# Mutating a nanobody against a DUF493 domain-containing protein

The target, a DUF493 domain-containing protein: MIKLNMPDVTPGKPEIIFPTSWSYRAVVDAANGSVLENLNRILEKYGYQERFAAGNASSGQRYKSFHVTVQLPSRAVMNELGKALGEVEGVKFLL

The starting nanobody, numbered sequentially along its chain: EVQLVESGGGLVQPGGSLRLSCAASGRIDPGDAHAWFRQAPGQEREFVAGIQLFYELELYADSVRGRFTNSRDNSKNTLYLQMNSLRAEDTAVYYCAAIRFEPDEGTGTETLHIYWGQGTLVTVSS

Predicted starting complex, target first:
Amino acid sequence: MIKLNMPDVTPGKPEIIFPTSWSYRAVVDAANGSVLENLNRILEKYGYQERFAAGNASSGQRYKSFHVTVQLPSRAVMNELGKALGEVEGVKFLL
Amino acid sequence: EVQLVESGGGLVQPGGSLRLSCAASGRIDPGDAHAWFRQAPGQEREFVAGIQLFYELELYADSVRGRFTNSRDNSKNTLYLQMNSLRAEDTAVYYCAAIRFEPDEGTGTETLHIYWGQGTLVTVSS
């Protein structure tokens, strides 16, 4: 169980009106070759046809990113899908 | 640009506890991910713990899972790392990081940026 000790009210946090188009950006170690397929498997599990594509990468960068844009019906689905994507082995950050 | 200042490092006995703080100032982006990394002498920086509040996502390196806890105080723009059951191998300089995508100038693309604090030394020794 992850404990979150922060107040619910956050100045500057945008209110999101659903349904919304949303872009997930998964950051992975550049040496990891299997993360893309695993990220896409999560999308398939949740019924999405969209697939992650490589983001722009500069030469010599330790991390690379994969991006996808999907339509989300609610904050609950946004968070659930975000957690699933962020917990894929090899994902370092999800933005 | 965001500035990050770590504090709370020090000398602690094995089995002890320590709480690190990371104060963020300057340009603060609510979409950032935040993380703690550490670097022991002669080693590369390694990921320790991360938090992305937007998705309610927390991640921990296997070596610290169950012993270290991330948290954040939004009202103070401060990230914390509570370290319990400390071991000699936890000795390192601990760095706070903010992770964001910045728009590339003159294009429709963006680049991953990691902003680092100066680090705070944690020594676990009997």
């Amino acid at each position: 169980m992850i404990k979150l000790n922060m107040p619910d009210v956050t100045p500057g946090k945008p209110e999101i009106i659903f349904p919304t188009s949303w872009s997930y950006r998964a950051v992975v170690d550049a040496a990891n070759g299997s993360v893309l397929e695993n990220l896409n498997r999560i999308l398939e599990k949740y019924g999405y046809q969209e697939r992650f594509a490589a983001g722009n990468a500069s030469s010599g960068q330790r991390y690379k990113s994969f991006h996808v844009t999907v339509q989300l019906p609610s904050r609950a689905v946004m968070n659930e899908l975000g957690k699933a994507l962020g917990e894929v082995e090899g994902v370092k950050f999800l933005l | 640009e965001v500035q990050l200042v770590e504090s709370g490092g020090g000398l602690v006995q094995p089995g002890g506890s320590l709480r690190l703080s990371c104060a963020a100032s300057g340009r603060i982006d609510p979409g950032d991910a935040h993380a703690w990394f550490r670097q022991a002498p002669g080693q590369e920086r390694e990921f320790v713990a991360g938090i992305q509040l937007f998705y309610e996502l927390e991640l921990y390196a296997d070596s610290v899972r169950g012993r270290f806890t991330n948290s954040r105080d939004n009202s103070k723009n401060t990230l914390y790392l509570q370290m319990n059951s400390l071991r000699a191998e936890d000795t390192a300089v601990y760095y706070c990081a903010a992770i964001r995508f910045e728009p590339d100038e003159g294009t429709g693309t963006e680049t991953l940026h990691i902003y680092w604090g100066q680090g705070t030394l944690v020594t676990v020794s009997s």

All structures and changes in binding described here are computational predictions, unconfirmed by measurement.

Design 1 combines L53I, E56D and F101Q. In the binder's CDR2, Leu53 rests on target Leu4 and Met6, and Glu56 grazes target Asn79 and Lys83. In CDR3, Phe101 covers target Arg25, Val27, Ser65, His67 and Leu95. Introducing these mutations decreases predicted affinity. Ile53 finds no lasting contact, and Gln101 hydrogen-bonds to Ser65 but leaves Val27 and His67, so lost hydrophobic packing is a plausible cause. The starting nanobody remains the working design.

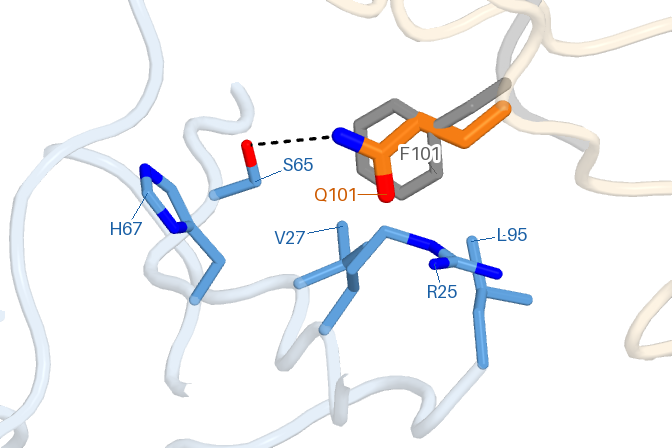
F101Q, with the old side chain gray, the new one orange, and target Arg25, Val27, Ser65, His67 and Leu95 blue. Each close-up shows one of several predicted models, with close polar atoms joined by dashes; the text goes by what most predictions agree on, which may be fewer bonds.

Design 2 carries L53V, Y55V and E110K. Binder Leu53 meets target Leu4 and Met6, while Tyr55 nestles among target Trp22, Tyr24, Met78, Gly82, Leu94 and Leu95, hydrogen-bonding to Trp22 and the Leu95 backbone. In CDR3, Glu110 forms a salt bridge with target Arg25. The mutant is expected to bind far less avidly than the working design. No reliable binding arrangement emerges. Valine probably underfills the tyrosine's site, and lysine may repel Arg25.

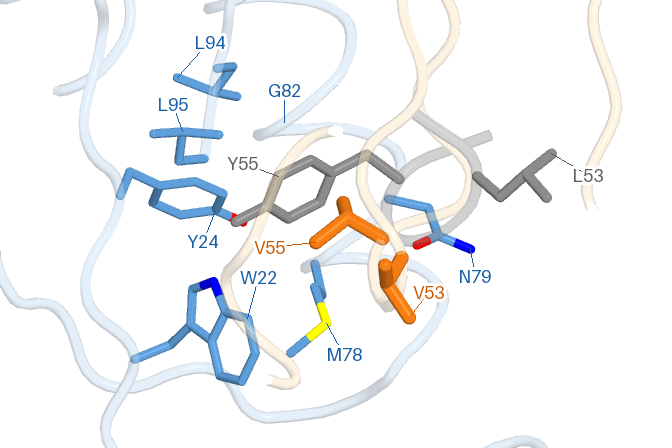
Y55V and L53V, shown with target Trp22, Tyr24, Met78, Leu94 and Leu95.

Design 3 makes the mutations E56S, L57W and L112R. Binder Glu56 skims target Asn79 and Lys83, Leu57 lies on Gly86 in a target helix, and Leu112 in CDR3 meets target Val27. The predicted effect is a much looser hold. The nanobody cannot be placed with confidence, so contacts offer no explanation, though tryptophan's bulk or a charge beside Val27 could be costly.

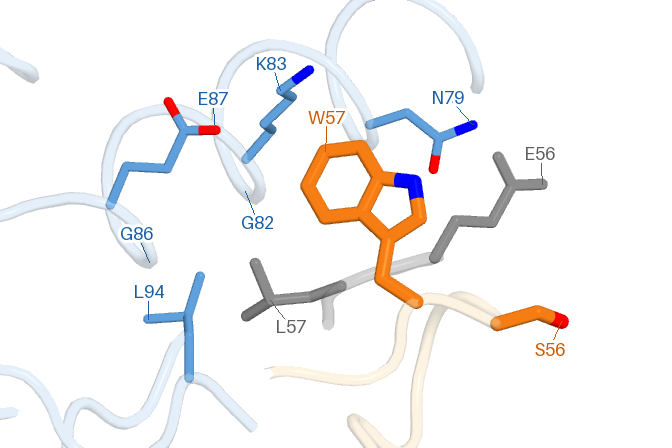
L57W and E56S, shown with target Asn79, Gly82, Lys83 and Gly86.

Design 4 examines L57F alone, replacing the CDR2 leucine that lies on target Gly86. Modelled binding is greatly enhanced. Phe57 settles along the target helix against Asn79, Gly82 and Lys83. Glycine has no side chain, so it leaves a shallow patch that probably suits a flat ring. Nearby contacts adjust too: binder Leu53 engages target Lys13 and Pro14, and framework Phe47 reaches target Phe93. L57F joins the working design.

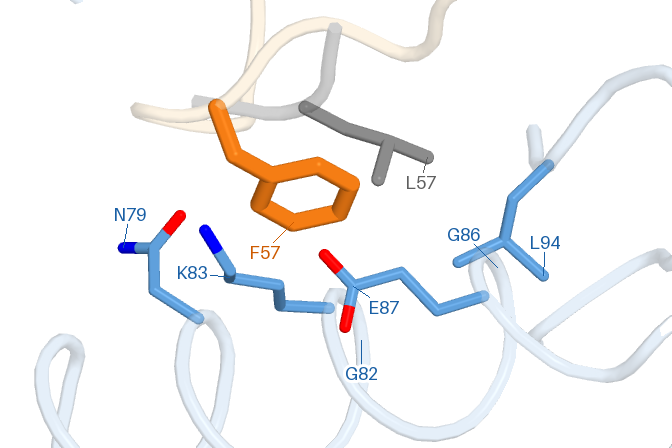
L57F, shown with target Asn79, Gly82, Lys83, Gly86 and Leu94.

Design 5 alters CDR2 with Q52I, L53M and F54Y. Binder Gln52 only brushes the target, Leu53 leans on target Pro14, and Phe54 sits against target Pro14, Ile16 and Trp22, with a backbone hydrogen bond to Arg75. The computed verdict is detrimental. Ile52 picks up target Leu95, but Met53 leaves Pro14, and Tyr54 keeps the ring's packing without the Arg75 bond. These losses may outweigh the gain.

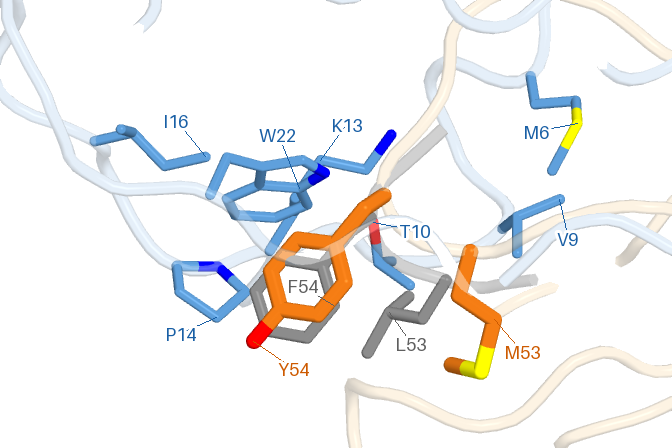
F54Y and L53M, shown with target Lys13, Pro14, Ile16 and Trp22.

Design 6 brings together A35I, D104S and E110D. In CDR1, Ala35 touches target Phe93. In CDR3, Asp104 and the Glu110 backbone hydrogen-bond to target Asn56, and Glu110 pairs with target Arg25. Introducing the set sharply decreases predicted affinity. The Phe93 contact and salt bridge survive, but the Asn56 bonds vanish, and binder Phe101 and Leu112 slip off target Val27. CDR3 appears less well seated despite keeping the charge at position 110.

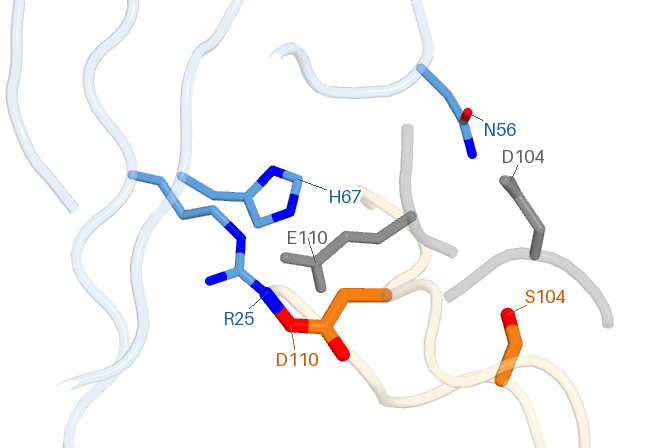
E110D and D104S, shown with target Arg25, Asn56 and His67.

Design 7 tests I114F, at a CDR3 isoleucine resting on target Tyr63. The mutant is expected to bind about as well as the working design. Phe114 keeps Tyr63 and adds target Phe93, while binder Ala35 loses Phe93 and binder Ile99 loses target Leu95. The larger ring seems merely to redistribute packing, and it is not carried forward.

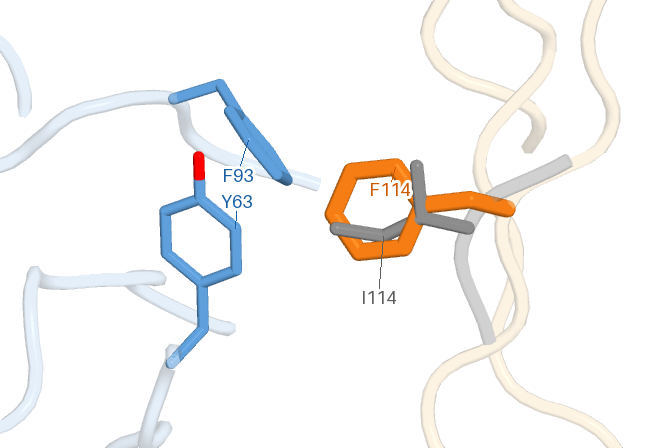
I114F, shown with target Tyr63 and Phe93.

Design 8 makes the mutations G31R, F54W and I99V. Gly31 in CDR1 scarcely reaches target Leu95, binder Phe54 contacts target Pro14, Ile16 and Trp22, and Ile99 in CDR3 meets target Phe93 and Leu95. The predicted effect is a tighter hold. In a shifted pose, Arg31 lies against Trp22 and Leu95 and hydrogen-bonds to the target backbone at Ser23 and Leu95, despite the nearby positive charge of target Arg25. Trp54 extends its packing to target Lys13 and Met78, while Val99 keeps only Phe93. Arginine's reach and the broader indole ring may both help, but their shares cannot be separated here. All three mutations join L57F in the working design.

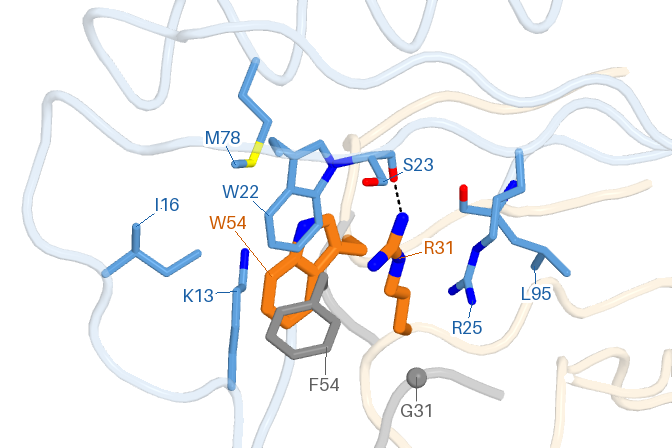
F54W and G31R, shown with target Lys13, Ile16, Trp22, Ser23, Met78 and Leu95.

Design 9 examines Y55V, F57M and L112N. Binder Tyr55 fills its site by target Trp22 and Tyr24, Phe57 now spans target Gly82, Lys83, Gly86 and Leu94, and Leu112 touches target Val27 and Tyr63. Modelled binding is greatly diminished. There is no trustworthy pose to inspect, but removing two rings and making a leucine polar probably strips away much of the hydrophobic interface.

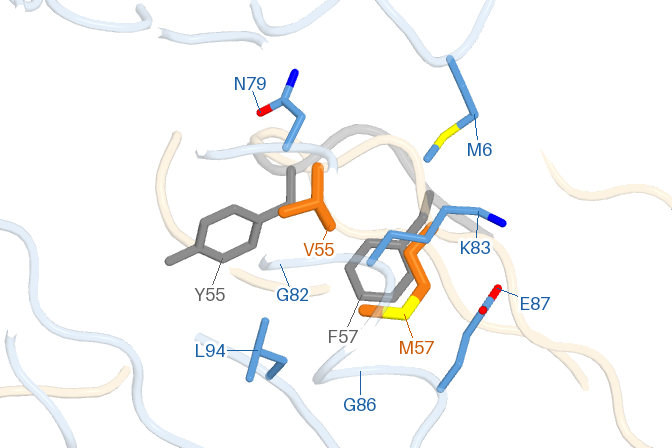
Y55V and F57M, with the variant laid onto the earlier design's pose, shown with target Gly82, Lys83, Gly86 and Leu94.

Design 10 combines P30E, R31L and W54L. Binder Pro30 rests on target Gly12 and Lys13, Arg31 bonds to the target backbone, and Trp54 covers the target patch around Pro14 and Trp22. The computed verdict is strongly detrimental. The nanobody docks differently, with Glu30 and Leu31 disengaged and Leu54 just grazing Pro14. Leucine supplies neither arginine's hydrogen-bond donors nor tryptophan's broad face, which may explain why the earlier pose is lost.

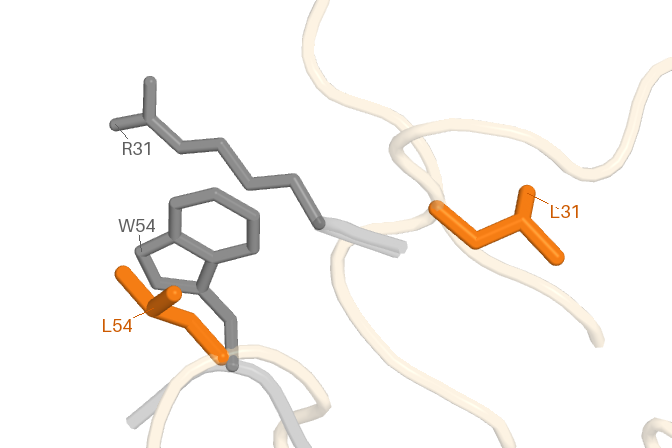
W54L and R31L, with the old binder laid onto the new pose and no target residue close enough to draw.

Design 11 tests R31P alone. Binder Arg31 lies against target Trp22 and Leu95 and bonds to the backbone of Ser23 and Leu95. Introducing proline greatly decreases predicted affinity. Pro31 makes no stable contact, the pose moves, and binder Gln52 and Trp54 lose their hydrogen bonds to target Leu94 and Arg75, respectively. This suggests that arginine helps position the interface, although proline's constrained backbone may do harm of its own.

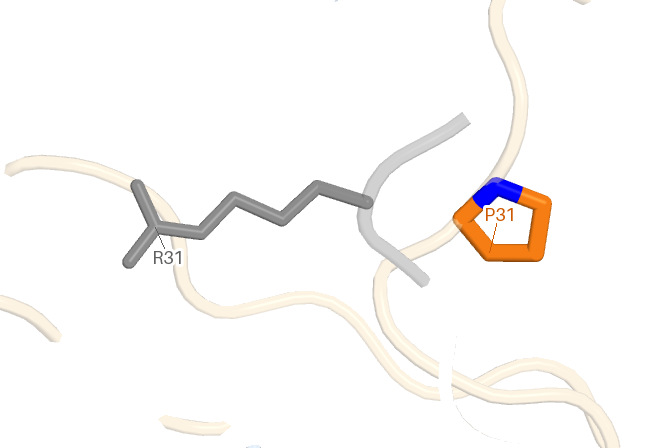
R31P, with the old binder laid onto the new pose and no target residue near enough to show.

Design 12 carries R31P, L53W and W54I. Binder Arg31 and Trp54 both contact target Trp22 and residues around it, whereas Leu53 now only skims target Lys13. The mutant is expected to bind far less avidly than the working design. In a shifted pose, Trp53 gains target Pro14 and a backbone hydrogen bond to Lys13, but Pro31 is disengaged and Ile54 loses target Lys13, Met78 and Arg75. R31P is damaging by itself and could account for much of this.

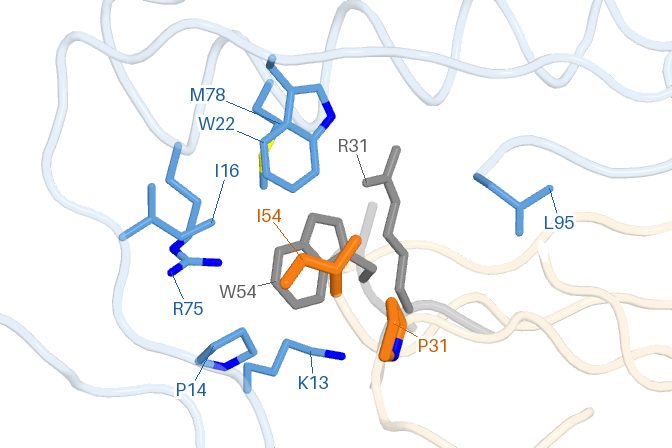
W54I and R31P, shown with target Lys13, Pro14, Ile16, Trp22 and Met78.

Design 13 makes the mutations W54I, Y55Q and T109F. Binder Trp54 and Tyr55 cover adjoining surfaces around target Trp22 and Met78, while Thr109 in CDR3 brushes target Asn56. The predicted effect is a much looser hold. The pose shifts, Ile54 hardly reaches the target, Gln55 has no lasting partner, and Phe109 stays marginal. Losing the neighbouring CDR2 rings is the likeliest cause.

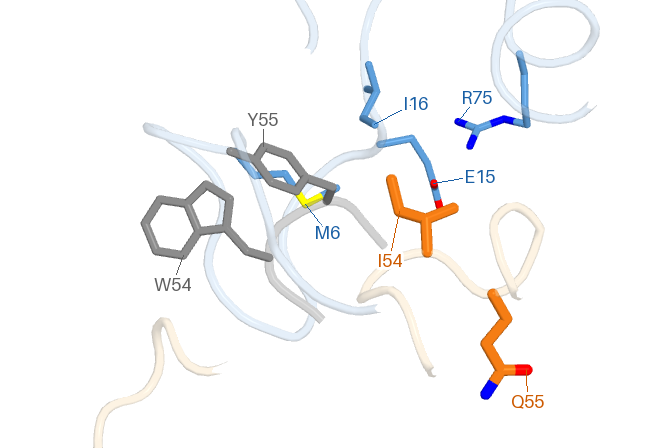
Y55Q and W54I, with the old binder laid onto the new pose, shown with target Met6, Glu15, Ile16 and Arg75.

Design 14 examines T111L, at a CDR3 threonine that hydrogen-bonds to Ser58 in a target loop. Modelled binding is diminished. Leu111 has no hydroxyl to make that bond and only grazes target Asn56 and Ala57. The pose moves, and binder Arg31 stops packing against target Leu95. A small polar side chain apparently suits this loop better than a larger hydrophobic one.

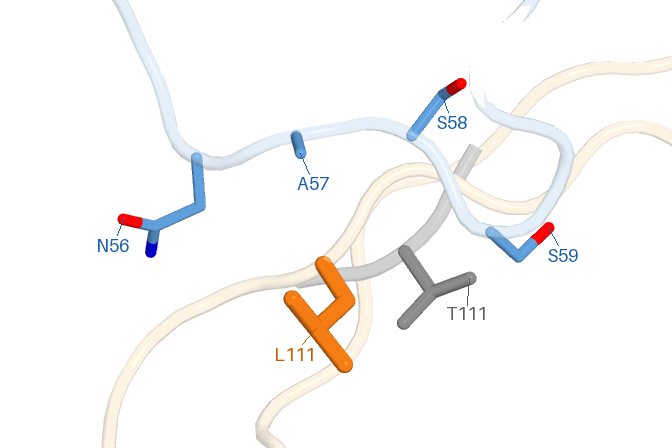
T111L, shown with target Asn56, Ala57, Ser58 and Ser59.

Design 15 combines W54Y, E58F and E110W. Binder Trp54 packs against target Lys13, Pro14, Ile16, Trp22 and Met78, Glu58 has no regular partner, and Glu110 pairs with target Arg25. The computed verdict is strongly detrimental. In a shifted pose, Tyr54 misses Lys13 and Met78, Phe58 adds no stable contact, and Trp110 touches Arg25 without balancing its charge. The smaller ring and missing salt bridge probably both contribute.

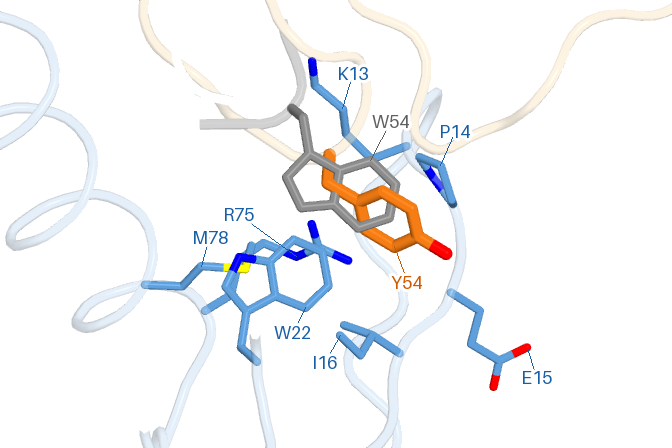
W54Y, shown with target Lys13, Pro14, Ile16, Trp22, Arg75 and Met78.

Design 16 carries P30T, D32N and F101I. Binder Pro30 meets target Gly12 and Lys13, Asp32 skims target Leu95, and Phe101 covers target Arg25, Val27 and Leu95. Introducing these mutations greatly decreases predicted affinity. Thr30 disengages, Asn32 remains peripheral, and Ile101 loses Val27. As the pose shifts, binder Arg31 also lets go of target Trp22 and Leu95, suggesting that its neighbours help hold it in place.

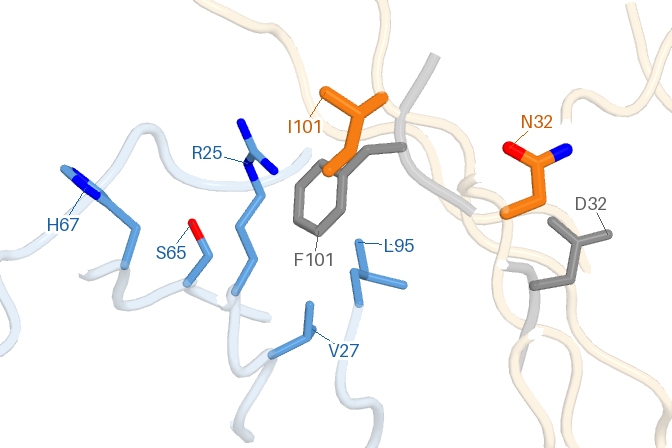
F101I and D32N, shown with target Arg25, Val27, Ser65, His67 and Leu95.

The best overall is design 8, which carries G31R, F54W, L57F and I99V. Its interface is modelled with confidence, and it is predicted to bind far better than the starting nanobody.

Its sequence: EVQLVESGGGLVQPGGSLRLSCAASGRIDPRDAHAWFRQAPGQEREFVAGIQLWYEFELYADSVRGRFTNSRDNSKNTLYLQMNSLRAEDTAVYYCAAVRFEPDEGTGTETLHIYWGQGTLVTVSS

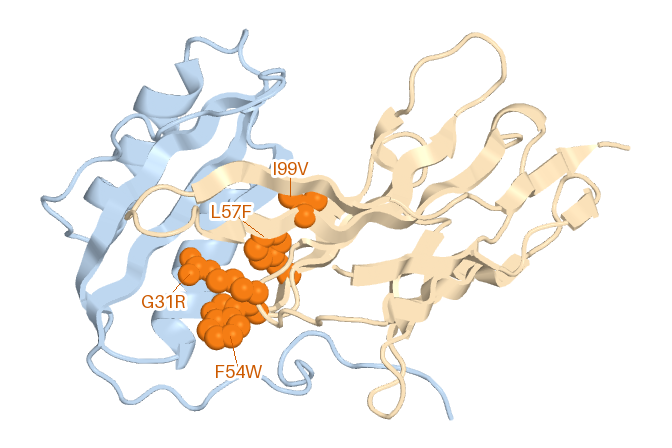
The whole final complex, with the target pale blue, the binder pale orange, and side chains that differ from the start as orange spheres.

For this target, the predictions favor an aromatic CDR2: Trp54 against target Pro14, Ile16, Trp22 and Met78, Tyr55 packed beside and hydrogen-bonded to target Trp22, and Phe57 along the target helix at Gly82 and Gly86. Phe57 has the clearest support, since its gain comes from a single mutation. In CDR1 they favor Arg31 reaching the target backbone, with Pro30 beside it.

In CDR3 they favor hydrophobic Phe101 and Leu112 over target Val27, acidic Glu110 opposite target Arg25, and the Thr111 hydroxyl at target Ser58. Binder Ala33, Phe37 and Val99 already cover target Phe93, and adding a ring at binder position 114 brings no clear gain.

The predictions argue directly against proline at binder position 31 and leucine at 111. Less certainly, because these mutations come in combinations, they argue against replacing the rings at 54, 55, 57 or 101 with nonaromatic side chains, removing the negative charge at 110, or making 112 polar or charged.